# Mutating a minibinder against DivK

The surface our binder covers on DivK, the polar-differentiation response regulator from Planctomycetia, consists of a helix face rich in leucine and isoleucine, neighbouring loops and the start of another helix. Charged side chains lie around its edges.

Target sequence: MASPPSRSPDAPARNSRVLIVDDNKDLALSLARLLSILGYEVRTEFDGARGIEAAREFQPRAILLDIGLPRIDGYQVARTLRDEGLNMLIIAISGYGQEEDRRRSQQAGMDHHVTKPVDVKTIASLIGDPA

Starting design, an 82-residue minibinder: QSAEEYLEDVAEQAKKYGLSKETYRMIYLNYLLYFVDNASTKAEIRRLLRMLDRFAREHGLSKEAYRQYRRVKRAARRRLAQ

In silico complex, binder last:
Amino acid sequence: MASPPSRSPDAPARNSRVLIVDDNKDLALSLARLLSILGYEVRTEFDGARGIEAAREFQPRAILLDIGLPRIDGYQVARTLRDEGLNMLIIAISGYGQEEDRRRSQQAGMDHHVTKPVDVKTIASLIGDPA
Amino acid sequence: QSAEEYLEDVAEQAKKYGLSKETYRMIYLNYLLYFVDNASTKAEIRRLLRMLDRFAREHGLSKEAYRQYRRVKRAARRRLAQ
């Protein structure tokens, strides 16, 4: 095989960094606190453009990415990151009345989907223990 | 997963990992506001209000938490008036 799989979760597998991108600031900060007590290093951003910049700078193991972001939505964020060759795990998050479009999610390179409210135990199972 | 079940899980995590009382209050109230804003029925909203009032009695409210408590109450009253 001349090239590795297009994406490999957790390479570098040992980091505990999680990026949350969600325009609901209260919920994003609450989720960040809950993940932090589990041992993750968490950064929050509240719009898609800042989320893209943070993904580049912070190099998280995983991104918890609200698909319903205003202006640059979560599908555009994911697609941008994948087009740049960034391979971190992307977990799509949908709110009430938002249904995940599986085709659109797959084409954007999203790896998993959860619905709000986000259960930190589910997140931990998807991304692995913080180390 | 119901609001009650979700918030019971949050309480369990807060106790297990020693989350400060103020942080726990704010998380609980932030999720209650979310549940009120997204409730499907007035019966659900009334149940969420009972949860809010019980929480305030059992845990008390700081100044910041009281502001969020008021936001939840206001959101619930608005939804019940619809």

All structures here are computer models, and every binding outcome is predicted from them rather than measured. Each trial mutates the best design so far, the incumbent, and is compared with it.

## Trial 1: Y17H

Binder Y17, in the first helix, rests against target I37 and L38. I would be grateful to learn whether Y17H is expected to keep, gain or lose binding.

Prediction: likely to gain binding. Histidine keeps both contacts and adds a hydrogen bond to the backbone of target I37. The shorter ring probably places a donor where tyrosine cannot. Y17H is carried forward.

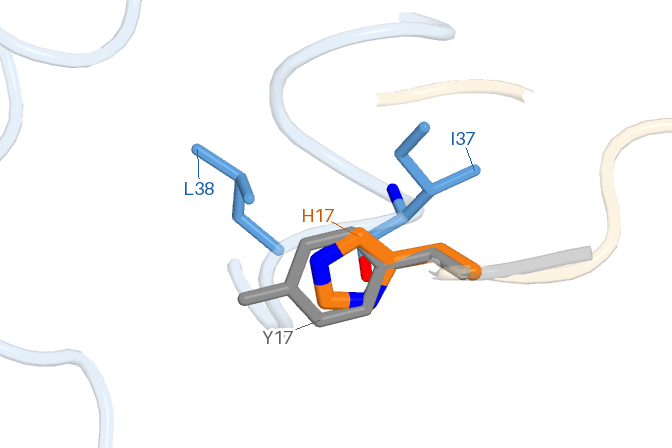
Y17H beside target I37 and L38, with the old side chain gray, the new one orange and target residues blue. Dashes in these pictures mark polar contacts in a single prediction; a bond that most other predictions lack is treated as absent in the text.

## Trial 2: F35Y

Binder F35, in the second helix, lies against target P117. Does F35Y leave binding unchanged?

Prediction: no, binding goes down. Tyrosine still meets the proline, but binder H17 loses its hydrogen bond. Perhaps accommodating the added hydroxyl shifts the binder slightly. F35 stays.

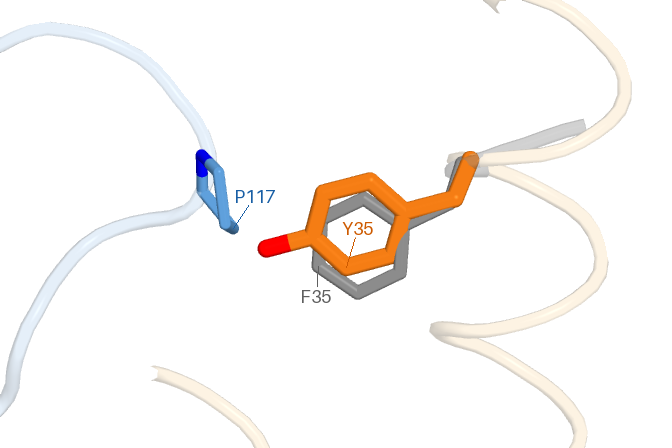
F35Y beside target P117.

## Trial 3: Y31D

Binder Y31, in the second helix, touches target L27, S30 and P117. Does Y31D cost us anything in binding?

Prediction: yes, a great deal is lost. The model finds no convincing way to dock the variant. Aspartate removes a broad ring and brings charge to a largely nonpolar patch, both plausible penalties. Y31 stays.

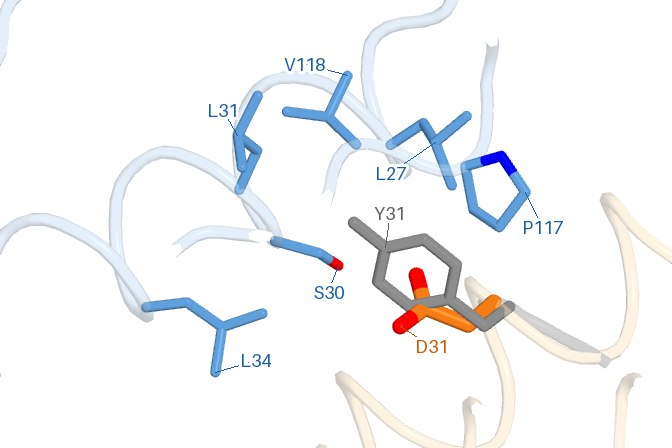
Y31D laid onto the incumbent's pose, with target L27, S30, L34 and P117.

## Trial 4: L19M

Binder L19, in the loop after the first helix, contacts target I37. Should we expect L19M to keep, gain or lose binding?

Prediction: likely to keep it. Methionine still reaches target I37, although binder H17 slips away from target L38. A flexible nonpolar chain of similar volume seems an adequate substitute. With no clear gain, L19 stays.

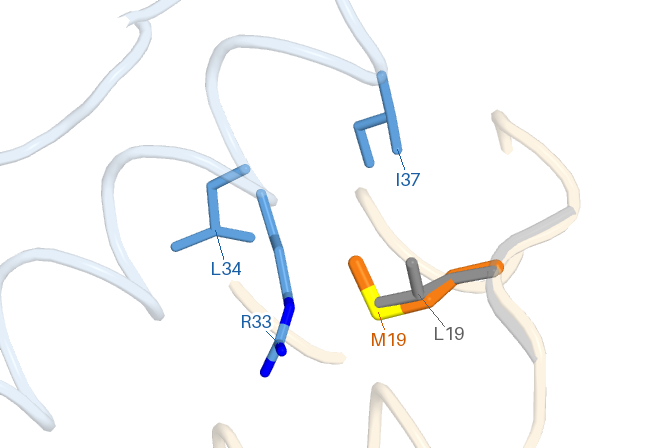
L19M near target R33, L34 and I37.

## Trial 5: I27M

Binder I27, in the second helix, sits against target S30 and L34. Does I27M leave binding unchanged?

Prediction: no, binding falls sharply. No reliable bound arrangement emerges. Both residues are hydrophobic, so shape may be the issue: isoleucine's compact branch could fill space that a longer, unbranched chain leaves empty. I27 stays.

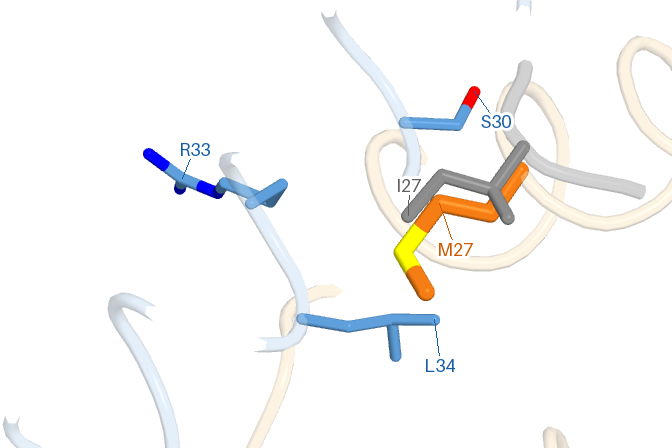
I27M near target S30, R33 and L34.

## Trial 6: H17L and Q68S

Binder H17 touches target I37 and L38 and hydrogen-bonds to the I37 backbone. Binder Q68, in the fourth helix, hydrogen-bonds to target D26. Do H17L and Q68S together cost us any binding?

Prediction: yes, the loss is large. Leucine keeps the packing but cannot form the bond, serine makes no lasting target contact, and binder V10 parts from target L34. The two missing hydrogen bonds may explain the drop, but we cannot divide the blame. Neither mutation is kept.

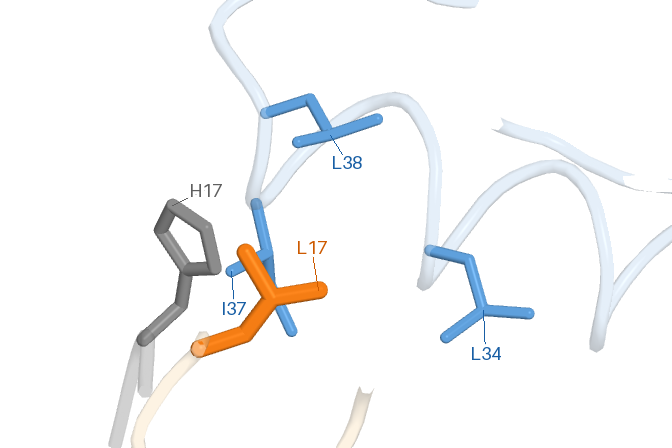
H17L near target L34, I37 and L38.

## Trial 7: L19V

The binder's loop residue L19 leans on target I37. Is L19V expected to keep, gain or lose binding?

Prediction: likely to lose much of it. Valine still touches target I37, so the contacts do not explain this. Being shorter than leucine or methionine and branched next to the backbone, it may suit the loop poorly. L19 stays.

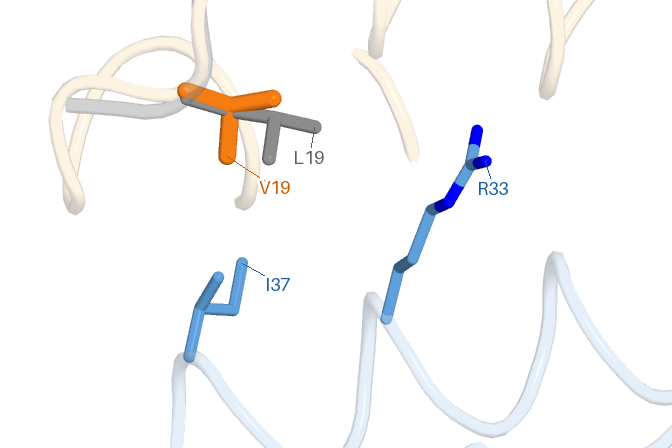
L19V near target R33 and I37.

## Trial 8: A14W

Binder A14, in the first helix, only grazes target I37. Does A14W leave binding unchanged?

Prediction: no, binding drops steeply. Tryptophan finds no stable contact with the target. Binder E12 gains a salt bridge to target K121, but binder H17 loses its hydrogen bond, suggesting that the bulky ring displaces the helix. A14 stays.

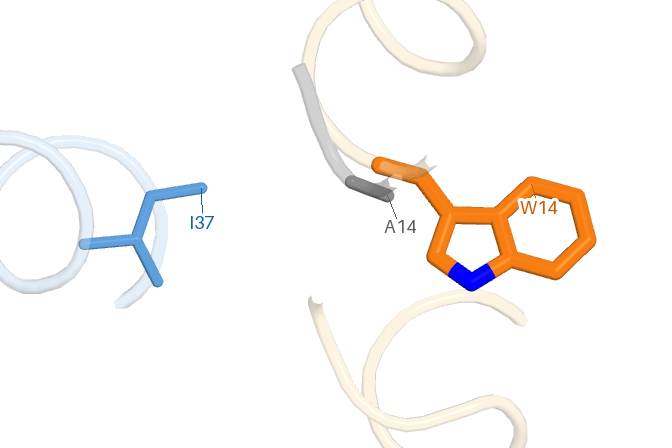
A14W near target I37.

## Trial 9: A14L

Binder A14 offers just a methyl group, which brushes target I37. Does A14L cost us anything in binding?

Prediction: yes, binding is heavily reduced. Leucine reaches target L34, but binder H17 loses both its hydrogen bond and its contact with target L38. Both larger residues thus disturb H17, so alanine's small size probably lets this helix sit close. A14 stays.

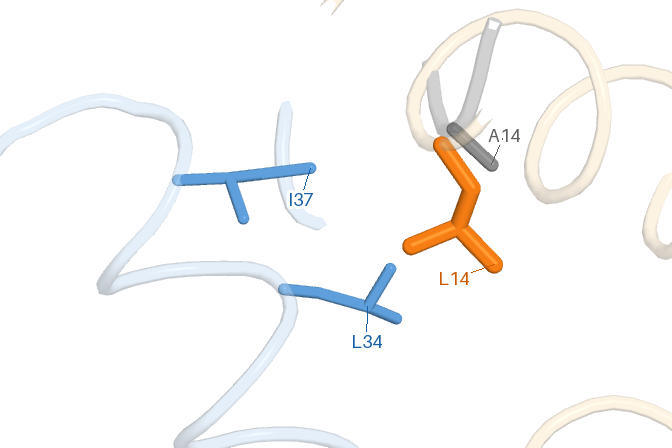
A14L near target L34 and I37.

## Trial 10: Y6F and H17Y

Binder Y6, in the first helix, lies on target P117 and V118 and hydrogen-bonds to the V118 backbone. Binder H17 meets target I37 and L38, bonding to the I37 backbone. Would you expect Y6F with H17Y to keep, gain or lose binding?

Prediction: likely to keep it. Both rings retain their packing, and both hydrogen bonds disappear. Since histidine outperforms tyrosine at position 17 in trial 1, Y6F may be offsetting a loss there. The incumbent stands.

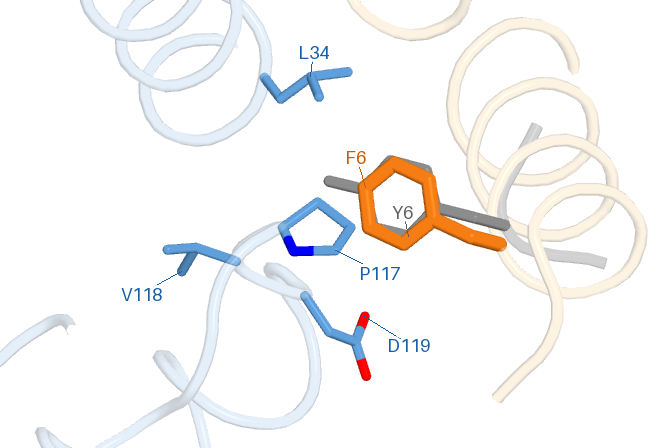
Y6F near target P117, V118 and D119.

## Trial 11: L19F

Binder L19 provides a loop contact with target I37. Does L19F leave binding unchanged?

Prediction: no, binding goes far down. Phenylalanine touches target L34 as well as I37, but binder H17's hydrogen bond is gone. The rigid ring may crowd its surroundings. With valine also faring poorly, this position seems to need leucine's or methionine's size and shape. L19 stays.

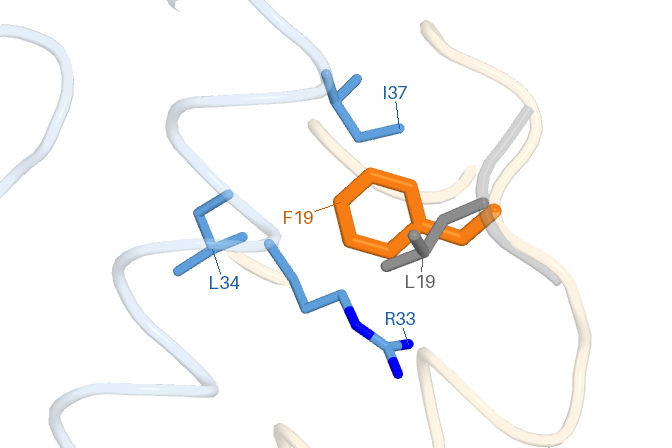
L19F near target R33, L34 and I37.

## Trial 12: T23E and F35L

In the binder's second helix, T23 contacts target R33, and F35 contacts target P117. Do T23E and F35L together cost us any binding?

Prediction: yes, the cost is severe. The model cannot place this variant with confidence. Glutamate could complement the arginine, while leucine gives up a flat aromatic face against proline, but this pair alone cannot show which mutation is responsible. Neither is kept.

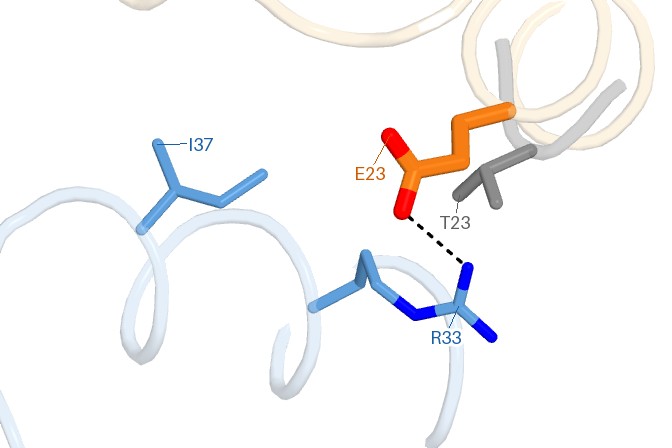
T23E near target R33 and I37.

## Trial 13: Q13D

Binder Q13, in the first helix, lightly touches target I37, L38 and K121. I would be grateful to learn whether Q13D should keep, gain or lose binding.

Prediction: likely to lose binding. Aspartate only skims target I37, V120 and K121, forming no salt bridge with the lysine. These faint contacts explain little, though aspartate's poorer fit to helices may contribute. Q13 stays.

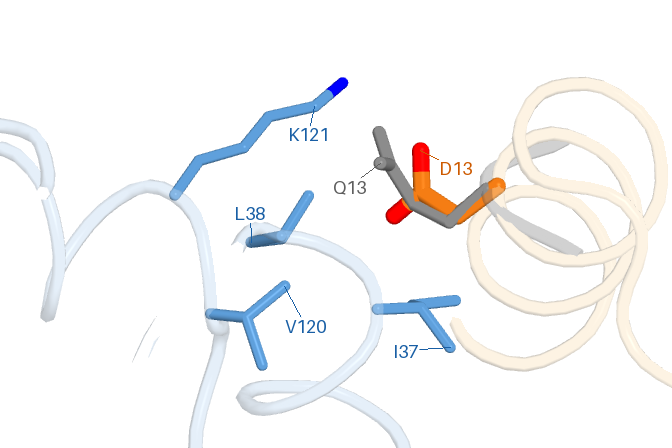
Q13D near target I37, L38, V120 and K121.

## Trial 14: I27T and Y31D

Binder I27 meets target S30 and L34, and one turn along, binder Y31 meets target L27, S30 and P117. Do I27T and Y31D leave binding unchanged?

Prediction: no, binding declines drastically. No dependable docking is found. Both mutations shrink a side chain and make it more polar. Y31D alone already produces such a loss, so we learn little about threonine. Neither is kept.

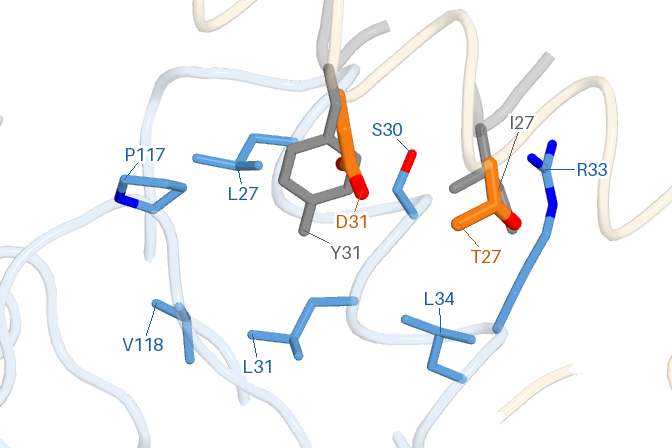
I27T and Y31D near target L27, S30, L34 and P117.

## Trial 15: Y31F and Y34V

Binder Y31 contacts target L27, S30 and P117, while binder Y34, in the same helix, contacts target L27 and K116. Do Y31F and Y34V cost us anything in binding?

Prediction: yes, a large loss. The variant's placement on the target becomes uncertain. One mutation removes a hydroxyl and the other a whole ring. The latter looks more disruptive, but neither is tested alone. Both tyrosines stay.

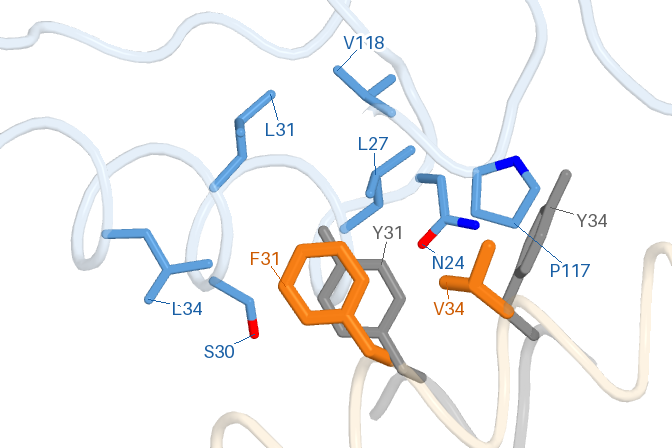
Y31F and Y34V near target L27, S30 and P117.

## Trial 16: V10P and Y31W

Binder V10, in the first helix, rests on target L34, and binder Y31 spans target L27, S30 and P117. Is V10P with Y31W expected to keep, gain or lose binding?

Prediction: likely to lose it by a wide margin. The model settles on no trustworthy complex. Proline tends to break helices, and tryptophan may overfill tyrosine's space, so either could be responsible. Neither is kept.

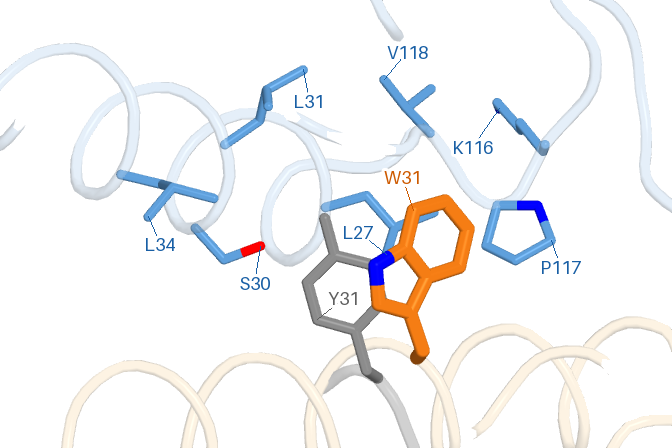
Y31W near target L27, S30, L34 and P117.

## Trial 17: Y6F and T23E

Binder Y6 touches target P117 and V118, hydrogen-bonding to the V118 backbone, and binder T23 touches target R33. Do Y6F and T23E leave binding unchanged?

Prediction: no, binding goes up. Phenylalanine gives up the hydrogen bond but extends its packing to target D119. Glutamate keeps the contact with target R33 and adds a salt bridge to it, while binder Y31 now also reaches target L34. Charge pairing and closer packing may both help, though we cannot separate them. In hindsight, F35L becomes the likelier culprit in trial 12. Both mutations are carried forward.

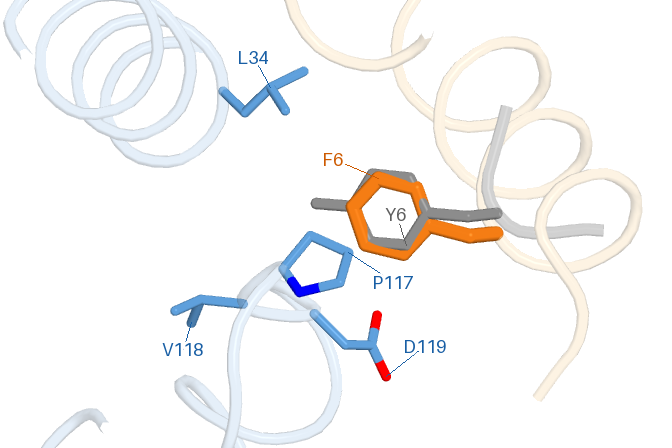
Y6F near target P117, V118 and D119.

## What this target wants from a binder

The best design overall carries Y6F, Y17H and T23E. Its interface is modelled with confidence, and it is predicted to bind far better than the starting design.

Final sequence: QSAEEFLEDVAEQAKKHGLSKEEYRMIYLNYLLYFVDNASTKAEIRRLLRMLDRFAREHGLSKEAYRQYRRVKRAARRRLAQ

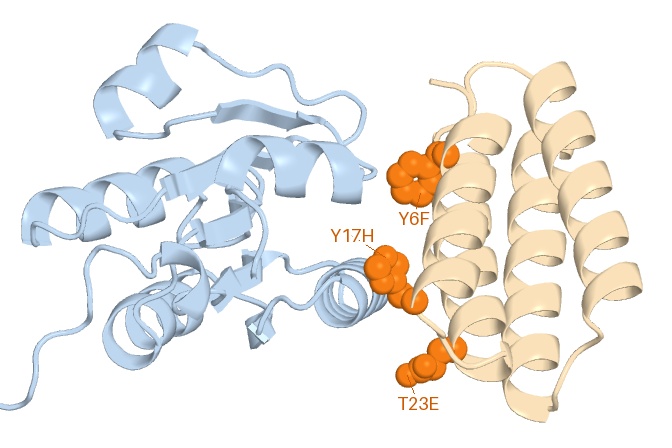
The final complex, with the target pale blue, the binder pale orange and side chains that differ from the start as orange spheres.

The predictions favor a closely fitted hydrophobic centre. Binder V10 and branched I27 cover target L34, while the rings of binder F6, Y31, Y34 and F35 gather around target P117, with both tyrosines also reaching target L27. The evidence for binder V10 and Y34 comes only from paired mutations.

Near target I37, they favor small alanine at binder position 14, leucine or methionine at 19, and histidine at 17 to bond with the target backbone. At the rim, the favored design pairs binder E23 with target R33. It also has salt bridges from binder D9 to target K121 and from binder R71 to target D26, and a hydrogen bond from binder N30 to target S30, though no trial mutates those binder residues.

In the binder, the predictions argue against aspartate at 13 or 31, bulk at 14, valine or phenylalanine at 19, methionine at 27 and tyrosine at 35. Above all, they favor preserving the existing fit, since a new contact repeatedly fails to pay off when binder H17 loses its hydrogen bond along the way.